Q: What is the target?

A: It is the carrier domain of opdA, a hybrid PKS-NRPS synthetase from Penicillium oxalicum.

Q: Where is the site?

A: It is a mostly helical surface toward the domain's C-terminal end, mixing hydrophobic and charged side chains. The binder is a nanobody, and each chain is numbered sequentially rather than by an antibody scheme. All structures and binding outcomes here are computed, not measured.

Q: The target sequence is: PKLSLRQSELRILWEKVLPPTSHPLMAESDFFLEGGNSLRLLKLQHAIKESMGTSITTRELYEASTLQKMTMLVDLER

The starting nanobody, our initial baseline, is: EVQLVESGGGLVQPGGSLRLSCAASGRTDGILATGWFRQAPGKGRELVASISGDGSSTYYPDSVEGRFTISRDNAKRMVYLQMNSLRAEDTAVYYCAALARRRGGGMDLYWGQGTQVTVSS

A model of the two together, with the target as the first chain:
């Protein structure tokens, strides 16, 4: 599957905060179905700020919880 | 749900201009942001312009900054991409996309079907 460069960048951050998985994360993968929770979302929020320079609320991240939606949110909130 | 339809693609010489249009219909009141993406053969989709739902913020990557302008017409439910000083590397299928808040929480991402832009002498 071809992820965009930005999707791949965000996927790396997801992998840092999520438990290990036996399958690759894809554009349609959902953060919470892949083992995310409220604490991990806070860690992800911090990682996005530090690595991608964008401040996004946890509510917004929760509401755009798939990789592709979250990437678009990060890009459009720049 | 939101439906998006792109138009305005075509063949243009290097240095030329095109204006792409994205018509939105359906429940457009929840749109938080609209963007234009492009996809060249063998590559992933990349964002080339975005505009917030109220029009107050825009974003462009370095590759198109100064050449592309996104705008919106709320009365017509249209978003436009003005592309100037076109180059061969701008050749791609261009997609309109909208991020919209769902009733009851969550967000949905909507895509148009795409419009081809070819820059060739």
């Amino acid at each position: 599957p071809k992820l965009s460069l930005r999707q791949s960048e965000l996927r790396i951050l997801w992998e840092k905060v999520l438990p290990p998985t036996s399958h690759p994360l894809m554009a349609e993968s959902d953060f919470f179905l892949e083992g995310g929770n409220s604490l991990r979302l806070l860690k992800l929020q911090h990682a996005i700020k530090e690595s991608m320079g964008t401040s996004i609320t946890t509510r917004e991240l929760y509401e755009a919880s798939t990789l592709q939606k979250m990437t678009m949110l990060v890009d459009l909130e720049r | 749900e939101v439906q998006l339809v792109e138009s305005g693609g075509g063949l243009v010489q290097p240095g030329g201009s095109l204006r792409l249009s994205c018509a939105a219909s359906g429940r457009t009141d929840g749109i938080l942001a609209t963007g234009w993406f492009r996809q060249a053969p063998g590559k992933g989709r990349e964002l080339v312009a975005s505009i917030s739902g109220d029009g107050s913020s825009t974003y462009y990557p370095d590759s198109v900054e100064g050449r592309f302008t996104i705008s919106r017409d709320n009365a017509k439910r249209m978003v436009y991409l003005q592309m100037n000083s076109l180059r061969a590397e701008d050749t791609a299928v261009y997609y309109c996309a909208a991020l919209a808040r769902r009733r009851g929480g969550g967000m949905d991402l909507y895509w148009g079907q795409g419009t081809q832009v070819t820059v060739s002498s």

What does S50D+R101K do?

A: The calculation disfavors it, and the complex cannot be placed reliably. In the baseline, the binder's Ser50 in CDR2 rests against target Leu76, while Arg101 in CDR3 forms a salt bridge with target Glu63, close to the like charge of target Arg59. A carboxylate may sit poorly beside leucine, or lysine may pair less well than arginine, but the two effects are not separated.

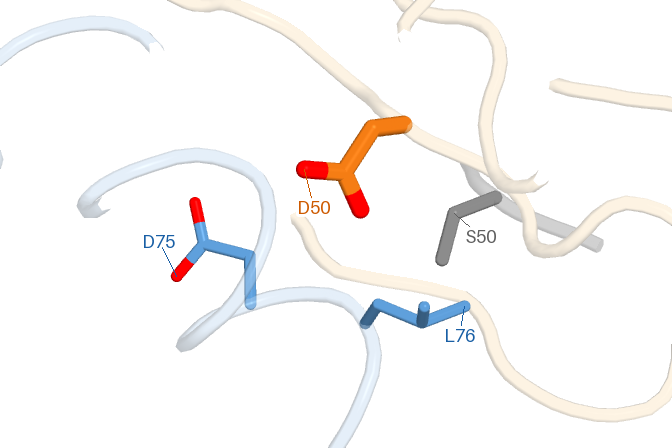
S50D is shown near target Asp75 and Leu76, with the old side chain gray, the new one orange and target residues blue. Each close-up shows one of several predicted models, with close polar atoms joined by dashes; the text follows the consensus of the predictions, so the two can differ.

Q: How does L99F+D108E fare?

A: It ranks lower, with no dependable binding geometry. In the baseline's CDR3, Leu99 contacts target Leu73 and Asp108 pairs with target Lys69. Both replacements keep the general chemistry but add size, so either could disturb the fit.

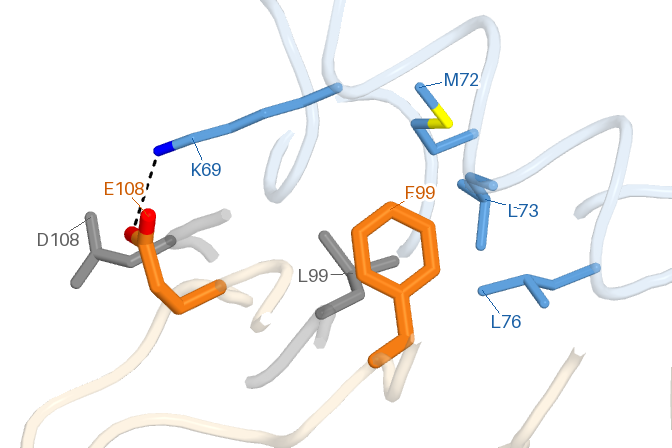
L99F+D108E is shown with target Lys69, Met72, Leu73 and Leu76.

Q: What about A33I?

A: It gives a large predicted gain and becomes the baseline. The binder's Ala33 in CDR1 reaches only target Leu76, whereas isoleucine also meets Met72 and Leu73. The larger, branched side chain probably fills space over this hydrophobic patch. Elsewhere, binder Leu99 gains contact with target Lys69, the Gly106 backbone hydrogen-bonds to target Glu63, and Ser50 eases away from target Leu76.

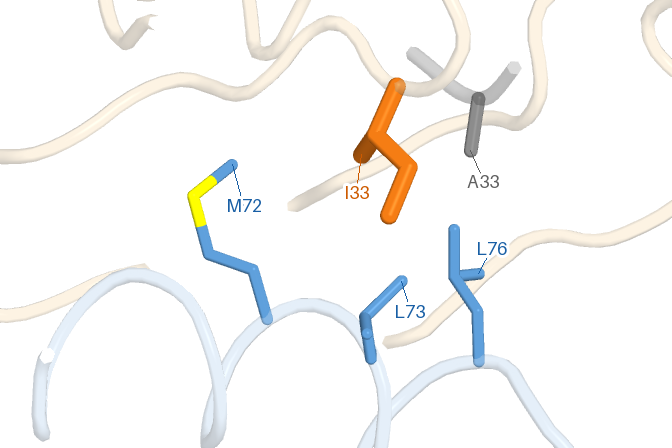
A33I is shown with target Met72, Leu73 and Leu76.

Q: And S50M+L109G?

A: Predicted binding is greatly reduced, so the baseline stays. Binder Ser50 only grazes target Leu76, but Leu109 in CDR3 lies against target Gln68, Lys69 and Met72. Glycine removes that side chain and loosens the backbone, while methionine may crowd position 50. With no reliable model of the complex, both remain suspects.

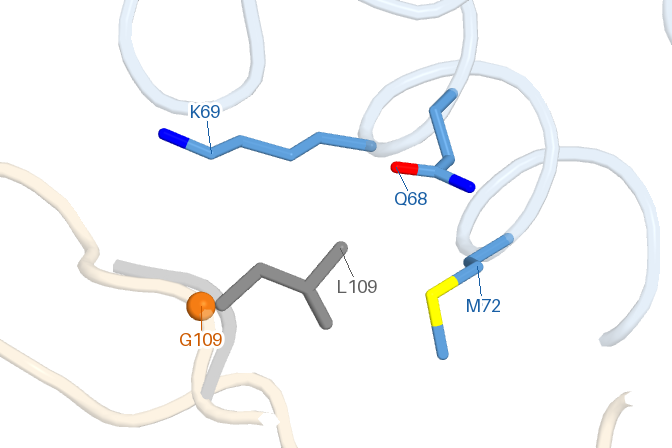
L109G is laid onto the earlier design's pose beside target Gln68, Lys69 and Met72.

Q: What happens with L32V+S57R?

A: This design ranks higher and is carried forward. The binder's Ser57 in CDR2 just brushes target Leu76, while the long, positive arginine makes a salt bridge with target Glu77. Position 32 in CDR1 has no lasting contact either way. The bridge is a plausible cause, though not an isolated one. The predicted gain comes despite CDR3 losing the Gly106 hydrogen bond and the contacts of Leu99 with target Leu73 and Met107 with target Ala64.

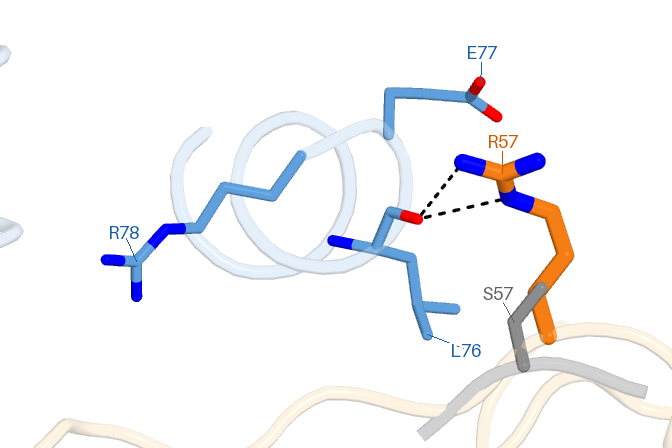
S57R is shown with target Leu76, Glu77 and Arg78.

Q: How does S52D+R57K+Y59H+L99F compare?

A: It is strongly disfavored by the calculation, and its placement is uncertain. In the baseline, binder Ser52 skims target Leu76, Arg57 pairs with Glu77, Tyr59 spreads over Asp75, Leu76 and Arg78, and Leu99 meets Lys69 and Met72. Histidine offers less surface than tyrosine, aspartate brings charge near a hydrophobic patch, and phenylalanine adds bulk. Any of these could contribute.

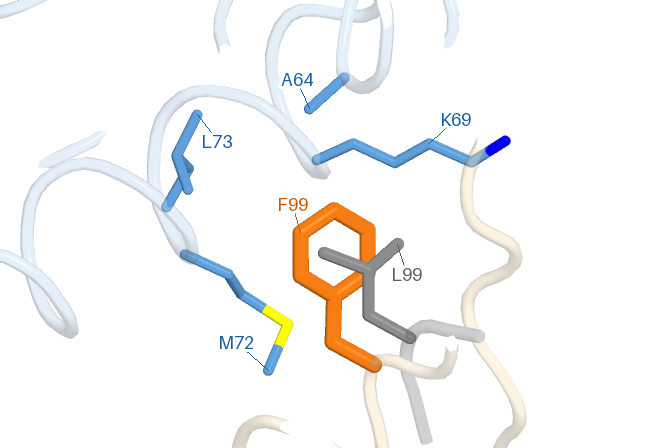
L99F is shown with target Ala64, Lys69, Met72 and Leu73.

Q: What does D29S+R57K do?

A: Predicted binding is essentially unchanged, and the baseline stands. The binder's Lys57 keeps arginine's salt bridge to target Glu77 and also lies against Leu76 and Glu77, so either long cation seems to serve. Position 29 in CDR1 makes no persistent contact before or after.

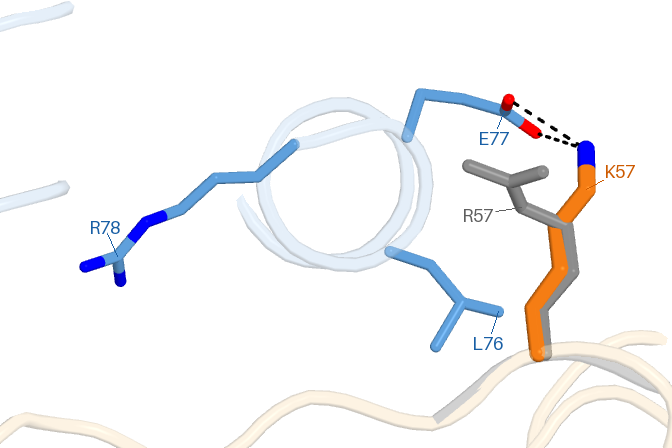
R57K is shown with target Leu76, Glu77 and Arg78.

Q: And S50G+R57F+Y59K+G105K?

A: The result is a large predicted loss. Binder Phe57 touches target Leu76 and Arg78 but cannot bridge to Glu77. Binder Lys59 keeps contact with target Asp75 and hydrogen-bonds to its backbone, yet gives up tyrosine's contacts with Leu76 and Arg78 and puts positive charge near target Arg6. In the rest of the binder, Gly50 still grazes target Leu76, Lys105 loses glycine's faint contact with Glu63, and Leu109 slips off Met72. The lost bridge and new repulsion are plausible contributors.

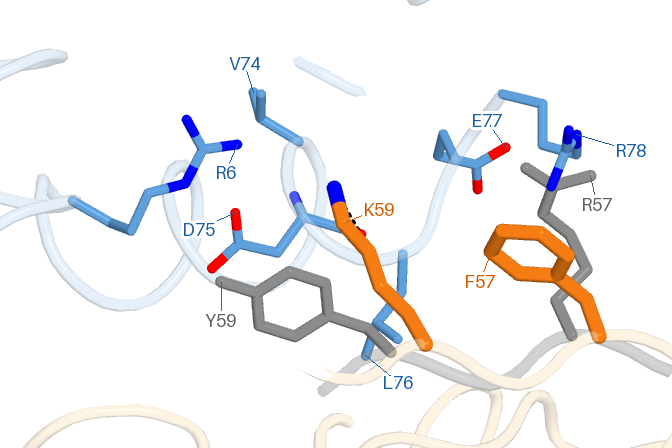
Y59K+R57F is shown with target Arg6, Asp75, Leu76, Glu77 and Arg78.

Q: What about D29S alone?

A: It ranks level with the baseline and is not kept. Neither aspartate nor serine at this binder position engages the target consistently. This also suggests that R57K is neutral in its own right, rather than masked by D29S.

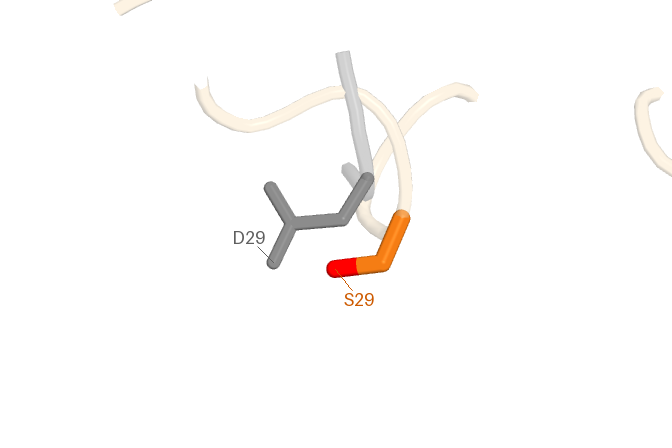
D29S is shown with no target residue close enough to draw.

Q: How does L99P fare?

A: It ranks far lower, with no trustworthy docked arrangement. Binder Leu99 contacts target Lys69 and Met72 in the baseline. Proline has less reach, lacks a backbone NH and restricts the chain, so it may both remove contact and reshape CDR3.

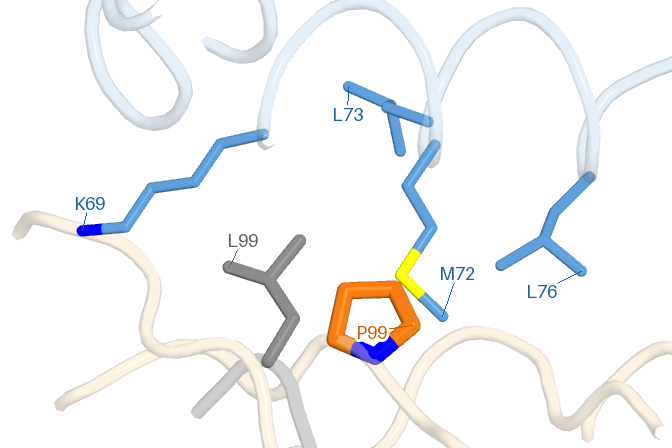
L99P is shown with target Lys69, Met72, Leu73 and Leu76.

Q: What happens with D29S+I31T+R57K+L109D?

A: Predicted binding falls sharply. Binder Asp109 forms a salt bridge with target Lys69 but loses leucine's contacts with Gln68 and Met72. Binder Lys57 still pairs with target Glu77, and positions 29 and 31 stay out of steady contact. Since D29S+R57K is neutral, suspicion falls on L109D, I31T or both. The new bridge may be a poor exchange for hydrophobic contact.

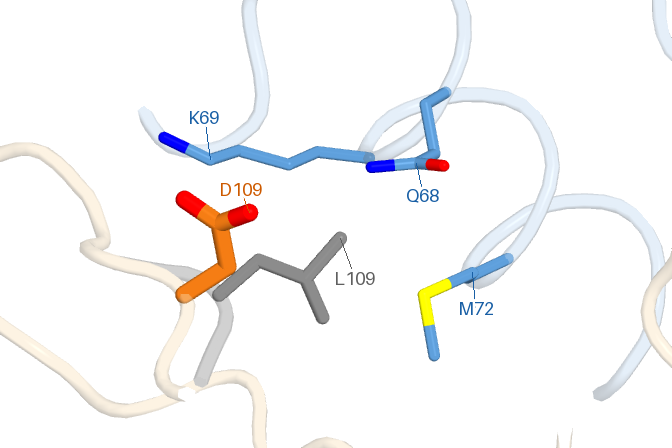
L109D is shown with target Gln68, Lys69 and Met72.

Q: And L109W?

A: The calculation strongly disfavors it and finds no reliable pose. Tryptophan is hydrophobic, but its rigid double ring may not fit where binder Leu109 meets target Gln68, Lys69 and Met72. This single replacement suggests that shape matters here as well as hydrophobicity.

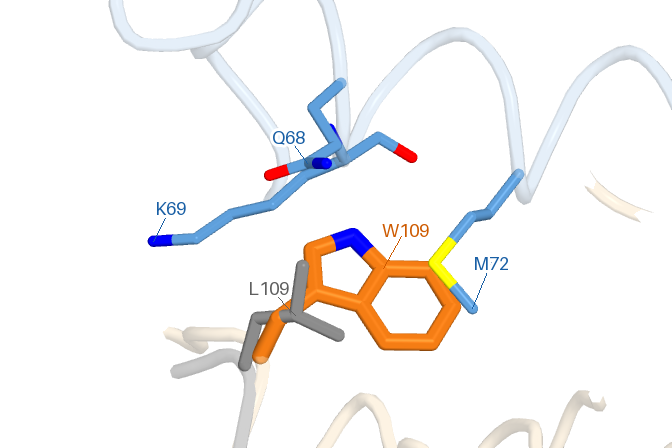
L109W is laid onto the earlier design's pose beside target Gln68, Lys69 and Met72.

Q: How does I51D+R57K+A100V+D108I compare?

A: Predicted binding is improved, and all four replacements enter the baseline. Binder Lys57 keeps the bridge to target Glu77 and lies against that residue, while Arg101 gains closer contact with target Glu63. Binder position 51 still only grazes target Leu76, and position 100 has no steady contact. Binder Asp108 has already drifted to the fringe of target Lys69, so isoleucine sacrifices no salt bridge. These small shifts do not clearly explain the result, and R57K is neutral in the earlier comparison.

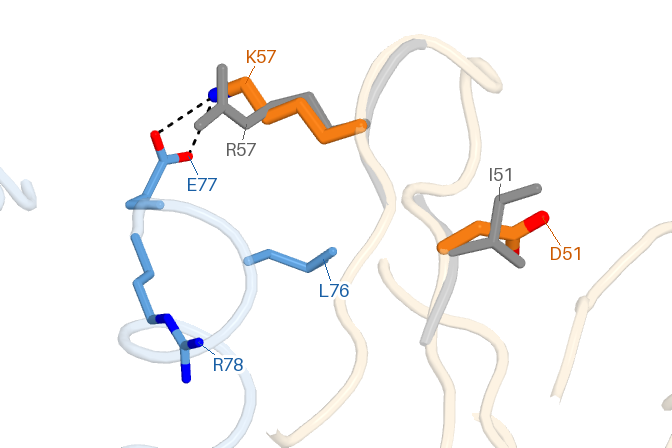
R57K+I51D is shown with target Leu76, Glu77 and Arg78.

Q: What does I31T+D51I+I108D+L109D do?

A: It brings a large predicted loss. Binder Asp109 again trades contact with target Gln68 and Met72 for a bridge to Lys69, while contacts at positions 31, 51 and 108 remain faint or absent. Binder Leu47 loses target Asp75, and Tyr59 loses Arg78. Binder Leu99 gains target Met72 and Arg101 moves away from target Arg59, but these apparently do not compensate.

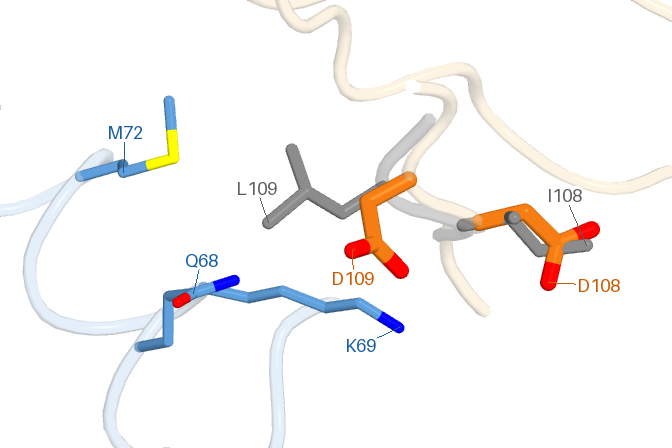
L109D+I108D is shown with target Gln68, Lys69 and Met72.

Q: And D51I+L109D?

A: This design ranks lower, so the baseline holds. Binder Asp109 makes the same exchange, and position 51 remains at the edge of target Leu76. In the binder's framework, Leu47 loses target Asp75 and Trp111 loses Gln68. Every design with L109D ranks below its baseline, which points toward leucine, although aspartate never appears there alone.

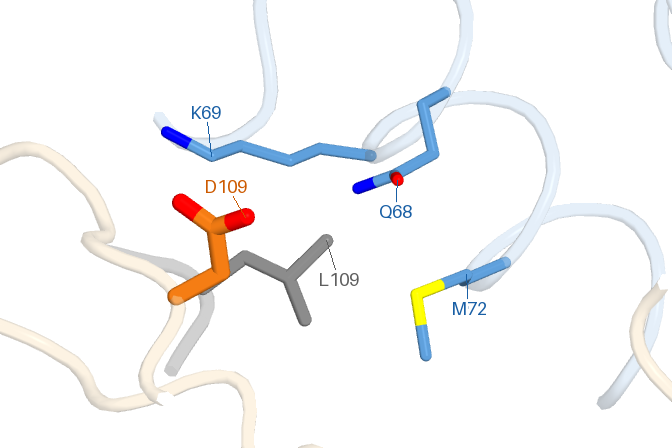
L109D is shown with target Gln68, Lys69 and Met72.

Q: What about I33L+Y59N+I108D+L109V?

A: It ranks far below the baseline and lacks a convincing bound model. Binder Ile33 covers target Met72, Leu73 and Leu76, and leucine branches differently. Asparagine is much smaller than binder Tyr59, which spans target Asp75, Leu76 and Arg78 and hydrogen-bonds to the last. Valine shortens the reach of binder Leu109, while position 108 is peripheral. Several close fits change together, so no single cause emerges.

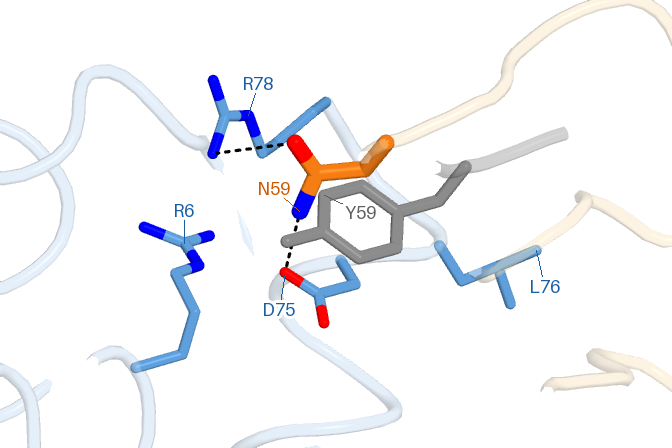
Y59N is shown with target Arg6, Asp75, Leu76 and Arg78.

Q: How does Y59K+G105K+G106Y+M107E fare?

A: Predicted binding is much reduced, and the pose is unresolved. Besides removing the binder's Tyr59 ring, this alters the CDR3 turn, where Gly105 and Gly106 skim target Glu63. Binder Met107 lies against target Glu63 and Ala64, and its backbone hydrogen-bonds with Lys69 and the Glu63 backbone. Replacing the glycines may strain the turn, and glutamate could repel target Glu63.

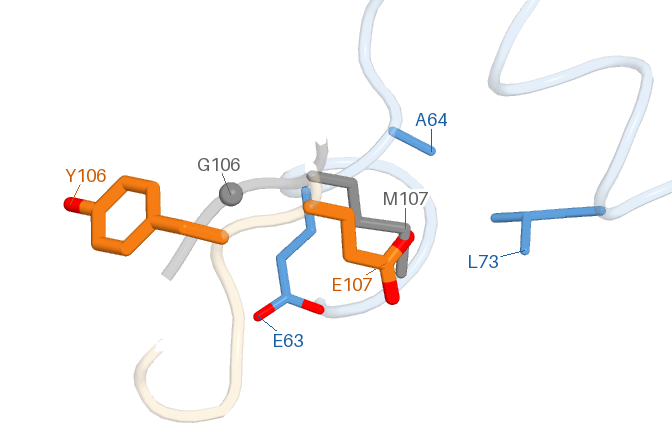
M107E+G106Y is laid onto the earlier design's pose beside target Glu63, Ala64 and Leu73.

Q: What happens with D54S?

A: The ranking is about the same, and the baseline is retained. This binder position in CDR2 has no lasting target contact with either side chain, which probably explains why removing its charge matters little.

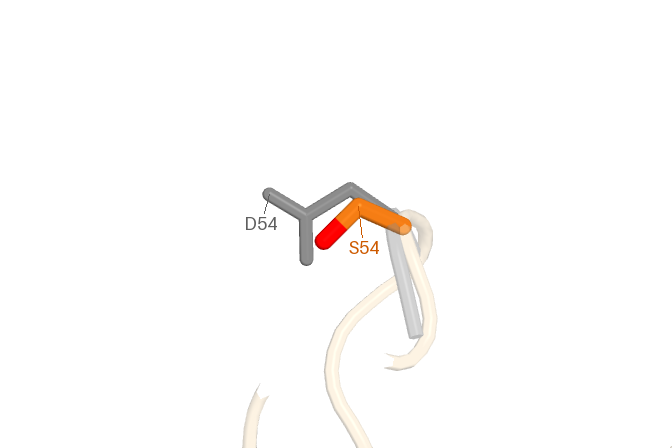
D54S is shown with no target residue close enough to draw.

Q: And V32I?

A: There is no clear predicted gain or loss, so Val32 stays. Binder Ile32 just reaches target Leu73, where valine makes no steady contact, but that touch seems too light to matter.

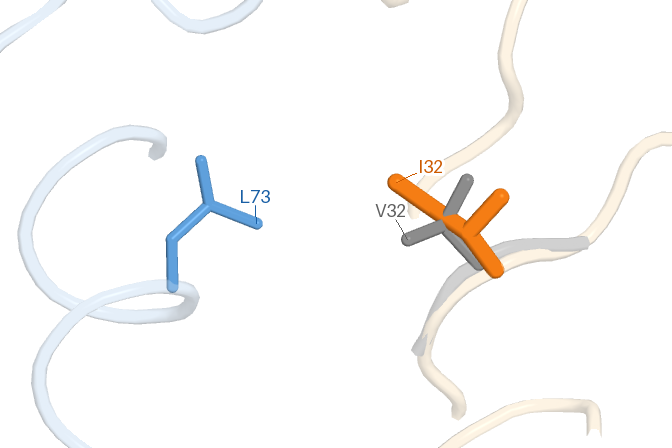
V32I is shown with target Leu73.

Q: Which design is best overall?

A: It is the one carrying L32V+A33I+I51D+S57K+A100V+D108I relative to the start. It ranks far higher than the starting nanobody, and its interface is predicted with confidence.

Its sequence is: EVQLVESGGGLVQPGGSLRLSCAASGRTDGIVITGWFRQAPGKGRELVASDSGDGSKTYYPDSVEGRFTISRDNAKRMVYLQMNSLRAEDTAVYYCAALVRRRGGGMILYWGQGTQVTVSS

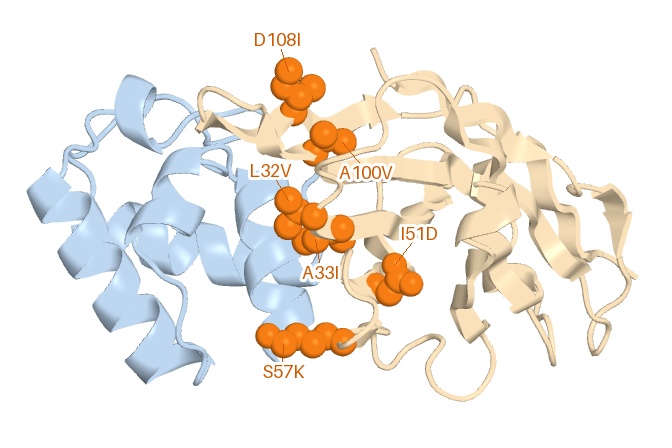
The final complex shows the target in pale blue, the binder in pale orange and side chains that differ from the start as orange spheres.

Q: What does this target want from a binder?

A: The predictions favor well-fitted hydrophobic side chains at the center. The clearest case is binder Ile33 over target Met72, Leu73 and Leu76, with framework Phe37 also meeting Met72. They favor keeping binder Leu99 against target Lys69, and Leu109 against Gln68, Lys69 and Met72.

Around that center, they favor a long cation at binder position 57 for target Glu77, and Tyr59 across target Asp75, Leu76 and Arg78. The modelled interface also retains binder Arg101 and the Met107 backbone at target Glu63, with framework Leu47, Asp62 and Trp111 meeting target Asp75, Arg78 and Gln68 respectively. These contacts are not tested individually. Binder positions 29, 32 and 54 tolerate the modest replacements tried.

The predictions argue most directly against proline at binder position 99 and tryptophan at 109. With less certainty, since the replacements come in groups, they disfavor phenylalanine at 99, losing the tyrosine at 59, altering the glycine-rich CDR3 turn, and shrinking Leu109 or trading its hydrophobic contact for a salt bridge.